An isoleucine juts from a long helix of the Enterobacterales DNA repair protein RadC, marking a hydrophobic strip bordered by charged side chains. That strip is the target site for a 90-residue, three-helix minibinder.

Target sequence: MLNSELILAKENQELLNDKIIQQTIAILDSRLKVKGIEITGVEDAINYLRLQLELEEIEVFCVLFLDNKNRVIEFQKMFYGSIRSVEIHLREIIKVVLALNASAIIIAHNHPSGKAEPGNMDCILTNKISNLLNLMDIRFIDHIIIGHNEYISFAEHGLLI

Starting binder: SRLERARQRAVEALEEYPRAAARAAESGSGEALAEREAAVREAYRAVADFLEILVPQMEREVRRGGATNRGRRRPRLYRYLLIALRKTLQ

Co-folded model of the target and the binder:
Amino acid sequence: MLNSELILAKENQELLNDKIIQQTIAILDSRLKVKGIEITGVEDAINYLRLQLELEEIEVFCVLFLDNKNRVIEFQKMFYGSIRSVEIHLREIIKVVLALNASAIIIAHNHPSGKAEPGNMDCILTNKISNLLNLMDIRFIDHIIIGHNEYISFAEHGLLI
Amino acid sequence: SRLERARQRAVEALEEYPRAAARAAESGSGEALAEREAAVREAYRAVADFLEILVPQMEREVRRGGATNRGRRRPRLYRYLLIALRKTLQ
């Protein structure tokens, strides 16, 4: 038996496993909107965010849009890569909030390094979006950063203004 | 093997769910909707059973191999999915 044949068979099995996983995640995701899953604490959001972000190799910035009962209306991966302009991020997020008539949001992103500690730009964005949403009477619930086996919630660490 | 049988059941259940969903969309009957819901719960159950076997094996392999951060991602994702399925099936 050739070593290359064993390697290929293992790779094919891994691809099949990944397909099963991705199909299952897709089903869970499609039913999220239909079921209106209620977010009652940070733990509910973190497990879902880990499913969506764990394999991302670059920073992905995403938003959970919620109704007035904290049920998920929509989840969007909105920006890929490092923050280039805080103002552009704010504008695009607000456009979607208004289009969906969202009452609240949770923002989140991953750090591909695996360290969940907030960077300076994370804090700047968080402060600006909190101020803007407060003016609009839209609840800014949290900013969650996903690392590897760790997370930071701005709310839990008293980092929200 | 036990793992192969569990994988095959997961594949079959994942293939059946879209068919049941399509029948429910075409018919709209209460029976077809109930079949869709039963099919999704079976898919979740079959995948969870598969992951109960697979994930510990993957985690042991990572510990033995001194895997890179990148190589540790797949077992973590699979573990997170298993946790989500357990909660959904409660």

The isoleucine is target Ile20, initially surrounded by side chains from binder helices 1 and 2. Binder helix 3 covers target Ile21 and reaches an acidic loop spanning Glu54 to Glu57. All structures and outcomes here are computed, with no experiment behind them. Each variant mutates the baseline, the best binder so far, and replaces it only by ranking higher.

What happens with R7D in helix 1 and Y80R in helix 3?

Prediction: The variant ranks lower. Arg7 lies against target Gln13, Leu16 and Ile20 and hydrogen-bonds to Asn17, whereas the shorter aspartate hardly reaches the surface. Arg80 trades tyrosine's hydrogen bond to target Asn149 for a salt bridge with Glu54, but brings its positive charge near target Arg50. Either mutation could be responsible.

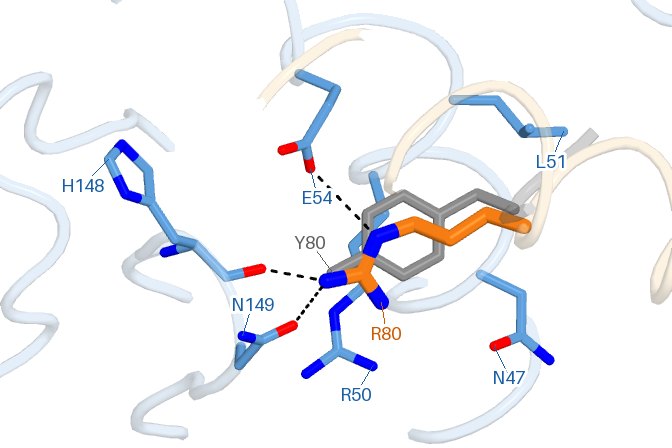
Y80R near target Arg50, Glu54 and Asn149, with the old side chain gray, the new one orange and target residues blue. In every panel, a dashed line is a polar contact in that particular model; only those that persist from model to model count as bonds in the text.

How do A10V in helix 1 and L81N in helix 3 fare?

Prediction: Modelled binding is far weaker. Ala10 only grazes target Ile20, while Leu81 nestles among target Ile21, Thr24, Ile25 and Leu51. The variant cannot be placed reliably, so its contacts are unknown, but burying a polar amide in that greasy pocket is plausibly costly.

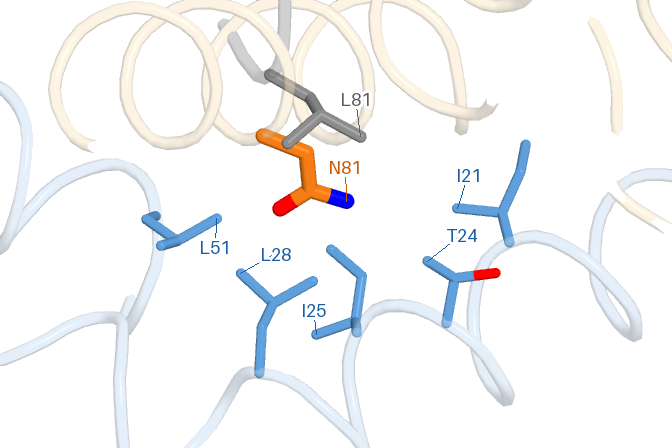
L81N among target Ile21, Thr24, Ile25 and Leu51.

What about L14W in helix 1 with L81T?

Prediction: The rank is about the same. Leu14 touches target Ile20 and Gln23; tryptophan spans Gln23, Thr24 and Ile27 and hydrogen-bonds to Thr24. Thr81 keeps target Ile21 and Thr24 but loses Ile25 and Leu51, so a gain and a loss may cancel.

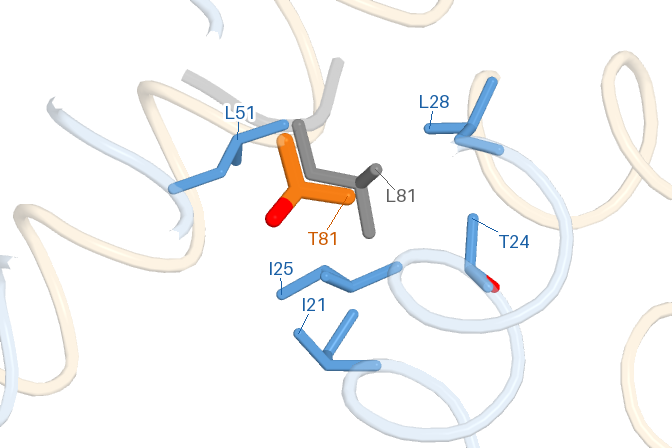
L81T with target Ile21, Thr24, Ile25 and Leu51.

What follows from G71D and L81V, both in helix 3?

Prediction: Computed binding is stronger, and both mutations enter the baseline. Valine keeps leucine's pocket partners, while position 71 makes no lasting contact before or after. Nearby, binder Arg73, Leu77 and Leu85 gain contact with target Glu57, Ile25 and Leu28, respectively, suggesting that the helix settles more snugly.

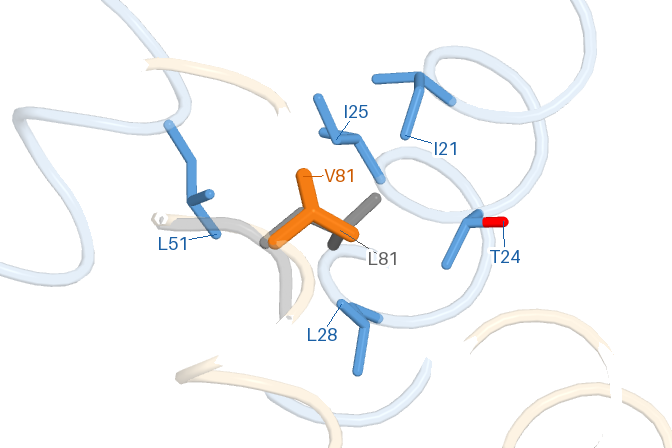
L81V beside target Ile21, Ile25, Leu28 and Leu51.

How does A22R in helix 1 fare alongside V81L?

Prediction: The pair is expected to be harmless, and the baseline stays. Position 22 remains off the interface, and leucine meets the same target residues as valine. The pocket apparently accepts both, which cautions against crediting valine alone for the previous gain.

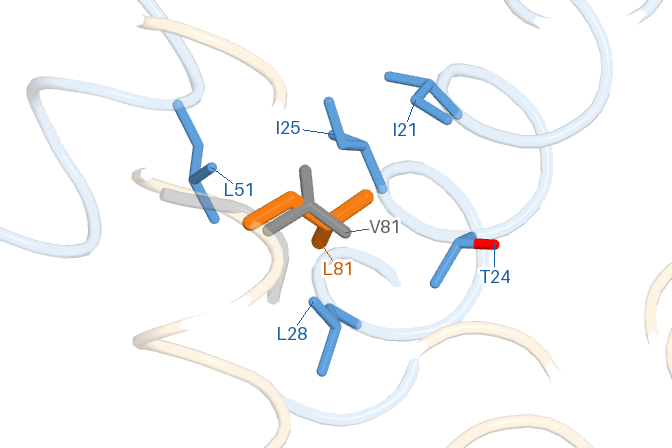
V81L among target Ile21, Thr24, Ile25 and Leu51.

What do L14Q in helix 1 and R70Y in helix 3 do?

Prediction: They are predicted to boost binding, and both are carried forward. Gln14 retains leucine's contact with target Ile20, gives up Gln23, and adds hydrogen bonds to Thr24 and the Ile20 backbone. Position 70 merely brushes target Glu57 either way, so the new hydrogen bonds are the likelier explanation.

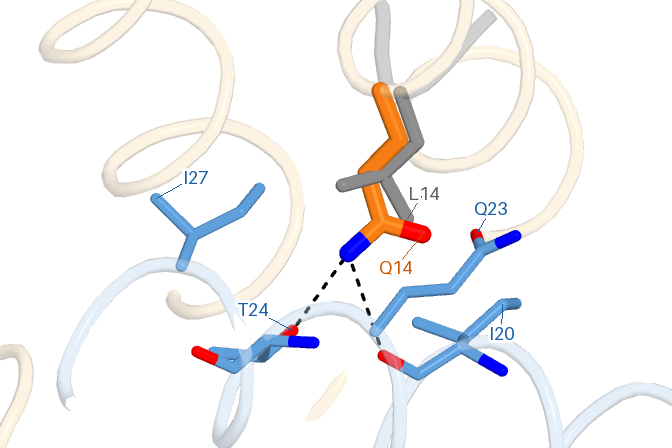
L14Q facing target Ile20, Gln23 and Thr24.

Where does Q14I land when paired with T88N in helix 3?

Prediction: It ranks below the baseline. Isoleucine rests on target Gln23 and Thr24, but its hydrocarbon side chain cannot replace glutamine's hydrogen bonds, which probably explains the decline. Both residues at position 88 just skim target Leu28.

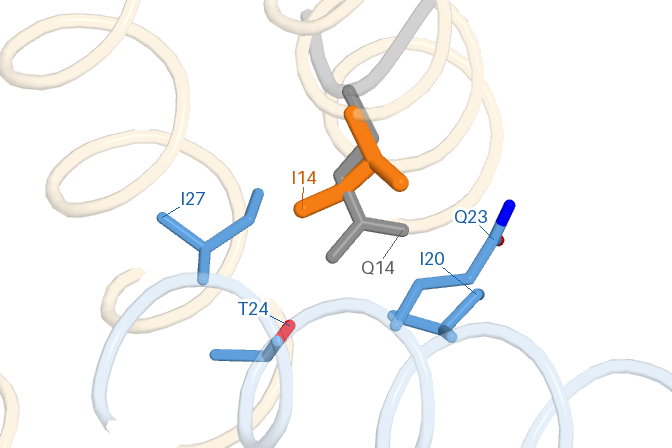
Q14I facing target Ile20, Gln23 and Thr24.

What if helix 3 takes R73E and V81I?

Prediction: Expected binding is much weaker. In the baseline, Arg73 leans on target Leu55 and Val81 occupies the pocket; the variant yields no trustworthy arrangement to compare. Glutamate may be repelled by the target's acidic loop, though a poor fit for isoleucine cannot be excluded.

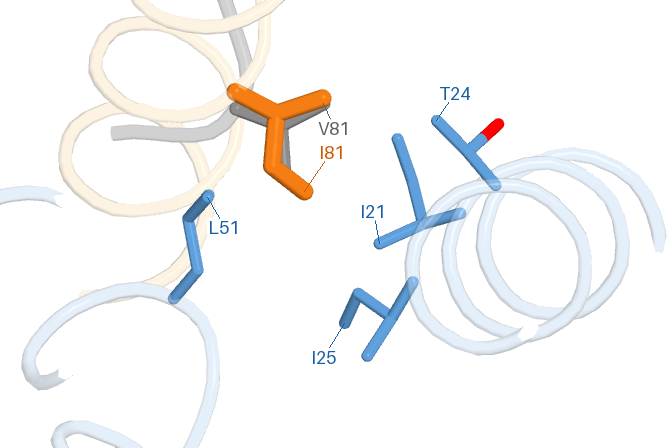
V81I among target Ile21, Thr24, Ile25 and Leu51.

How does R41L in helix 2 combine with T88N?

Prediction: The ranking hardly moves. Neither residue at position 41 engages the target steadily, and Asn88, like threonine, only grazes target Leu28. This points toward Q14I as the trouble in the earlier pairing with T88N.

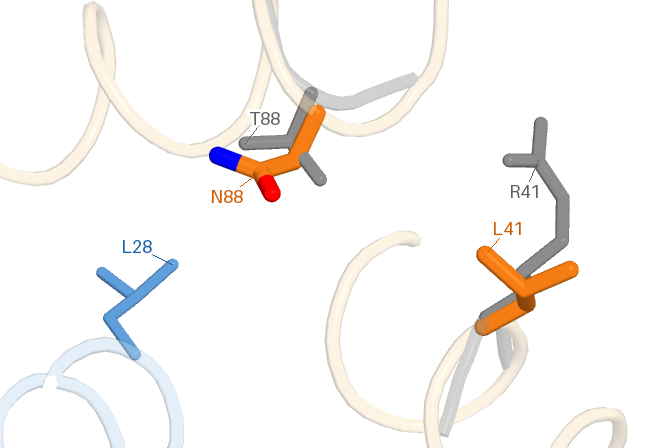
T88N and R41L, with target Leu28.

What comes of V47A in helix 2 and L77F in helix 3?

Prediction: The variant ranks far lower. Ala47 loses valine's contact with target Ile20. Phe77 keeps leucine's hydrophobic partners but loses target Glu54, and neighbouring binder Arg76 loses its hydrogen bond to target His148. Too little bulk at one position and too much at the other may both contribute.

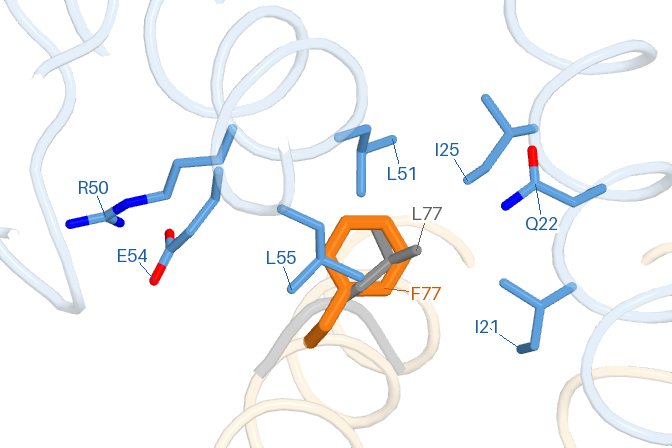
L77F amid target Ile21, Ile25, Leu51, Glu54 and Leu55.

And Y44F in helix 2 with N69G in helix 3?

Prediction: Modelled binding is essentially unchanged. Phe44 preserves tyrosine's packing against target Ile27 and Leu28 and adds Arg31, suggesting that the hydroxyl is dispensable. Position 69 has no stable target partner in either form.

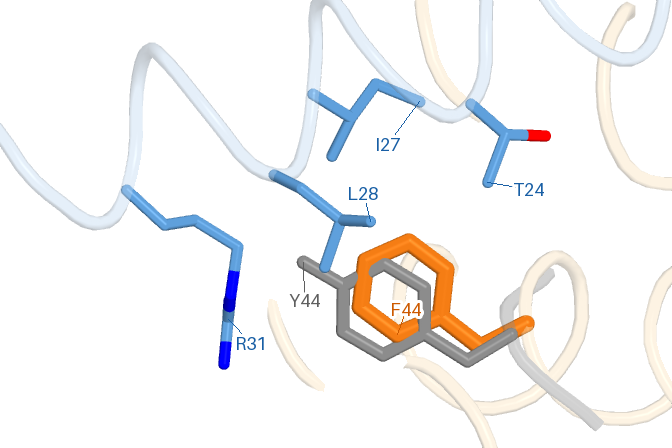
Y44F beside target Ile27, Leu28 and Arg31.

What is the effect of R45Q and R64E in helix 2?

Prediction: The pair ranks level with the baseline. Neither position holds a target contact before or after, which may be why the shift in charge is tolerated.

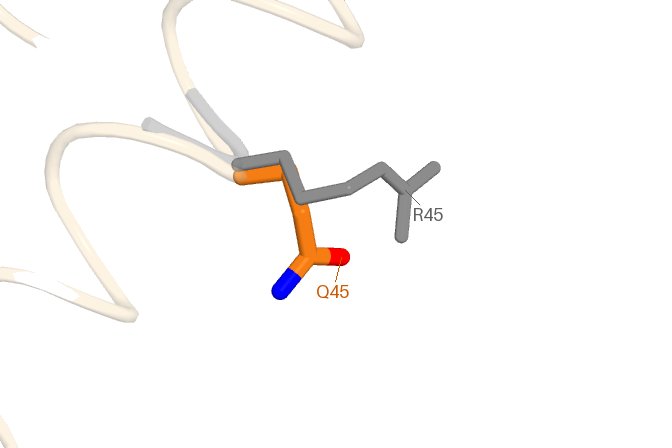
R45Q, with no target residue close enough to draw.

How do V11A in helix 1 and R73Q in helix 3 turn out?

Prediction: They are predicted to diminish binding sharply. Ala11 no longer reaches target Ile20 as valine does. Gln73 keeps target Leu55 and gains a hydrogen bond to His148, but binder Arg76 loses its salt bridge with target Glu54. Both thinner hydrophobic cover and less positive charge near the acidic loop could matter.

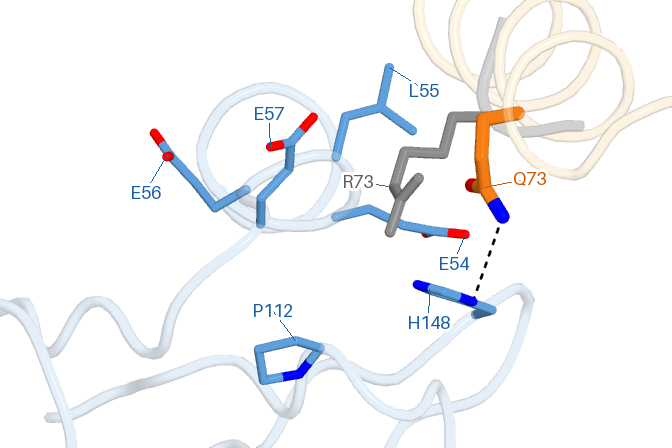
R73Q near target Glu54, Leu55 and His148.

What if helix 1 carries R7M and Q14W?

Prediction: Computed binding stays about the same. Met7 keeps target Leu16 but drops arginine's contacts with Gln13 and Asn17. Trp14 exchanges target Ile20 for a broad contact across Gln23, Thr24 and Ile27. Its ring nitrogen can donate a hydrogen bond, and the retained bond to Thr24 may let it stand in for glutamine.

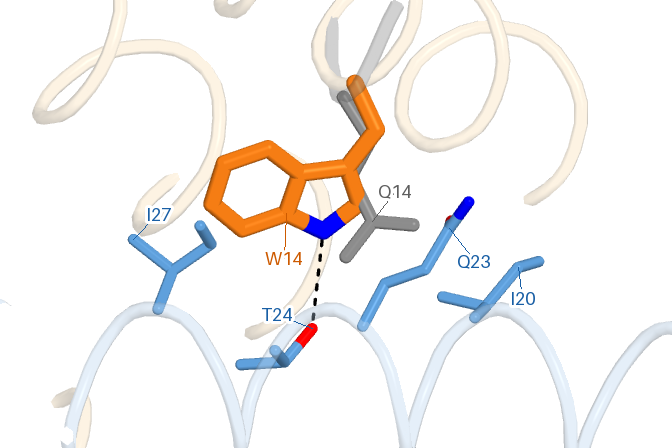
Q14W facing target Gln23, Thr24 and Ile27.

What results from F50N and E61D in helix 2?

Prediction: The pair is expected to be very harmful. Phe50 covers target Ile20 and Glu61 forms a salt bridge with target Lys10, while neither replacement holds a steady contact. Asparagine lacks the ring's hydrophobic surface, and aspartate keeps the charge but probably lacks the reach.

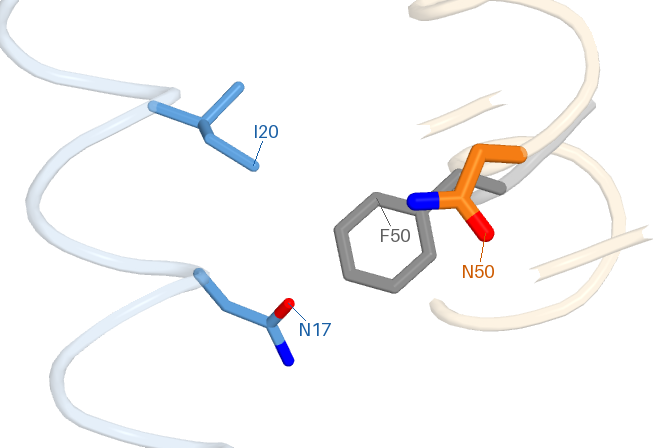
F50N beside target Asn17 and Ile20.

Where do Q14S in helix 1 and R74Y in helix 3 leave the design?

Prediction: It ranks far below the baseline. The short serine loses glutamine's hydrogen bonds to target Ile20 and Thr24. Tyr74 forfeits arginine's salt bridge with target Asp18, and binder Tyr78 also loses a hydrogen bond to that aspartate. The effects of these polar losses cannot be separated.

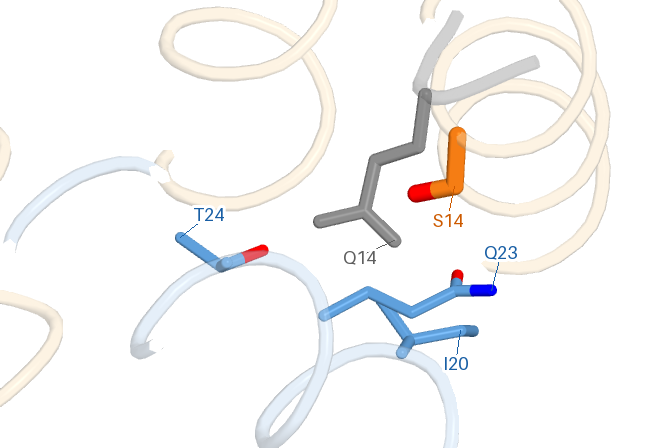
Q14S facing target Ile20, Gln23 and Thr24.

What happens with V11M in helix 1 and E37W in helix 2?

Prediction: Modelled binding is much weaker. Met11 keeps target Ile20 and adds Leu16. Trp37 lies against target Arg31 but sacrifices glutamate's salt bridges with Arg31 and Lys35, and binder Val40 loses its hold on Arg31. The missing charge pairing is the likelier cause, although methionine's bulk may contribute.

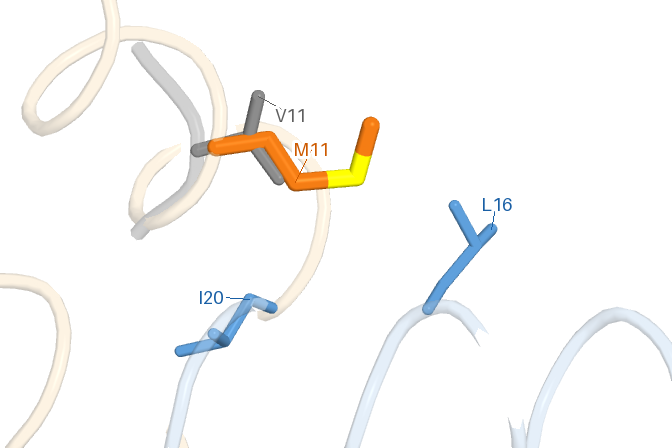
V11M beside target Leu16 and Ile20.

The best design overall carries L14Q, R70Y, G71D and L81V. It ranks higher than the start, and its interface is predicted with confidence.

Final binder: SRLERARQRAVEAQEEYPRAAARAAESGSGEALAEREAAVREAYRAVADFLEILVPQMEREVRRGGATNYDRRRPRLYRYVLIALRKTLQ

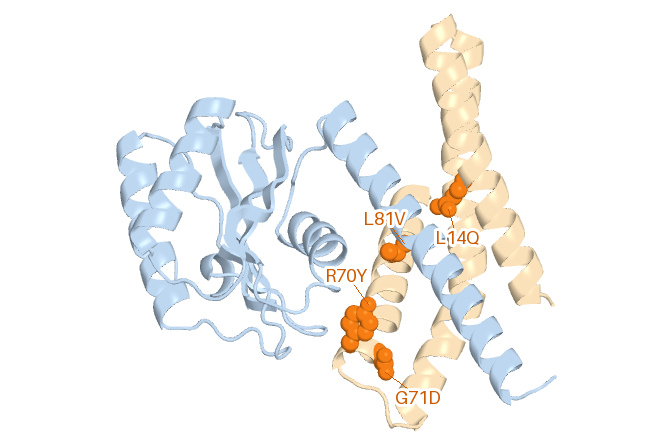
The final complex, with the target pale blue, the binder pale orange and side chains that differ from the start as orange spheres.

Because every variant pairs two mutations, lessons about single positions are inferences. The predictions favor hydrophobic cover over target Ile20 from binder Val11, Val47 and Phe50. In the neighbouring pocket they favor leucine at binder position 77 and valine or leucine at 81, while either tyrosine or phenylalanine at 44 suits target Ile27 and Leu28. Binder position 14 appears best served by a side chain long enough to hydrogen-bond to target Thr24, such as glutamine or tryptophan.

Around this core, the predictions favor complementary charges: binder Glu37 against target Arg31 and Lys35, binder Glu61 against target Lys10, binder Arg74 against target Asp18, and binder Arg73 and Arg76 by the acidic loop. They argue against shrinking the side chains around target Ile20, putting asparagine or a bulky ring in the pocket, placing an acid beside the acidic loop, and giving up the bordering salt bridges.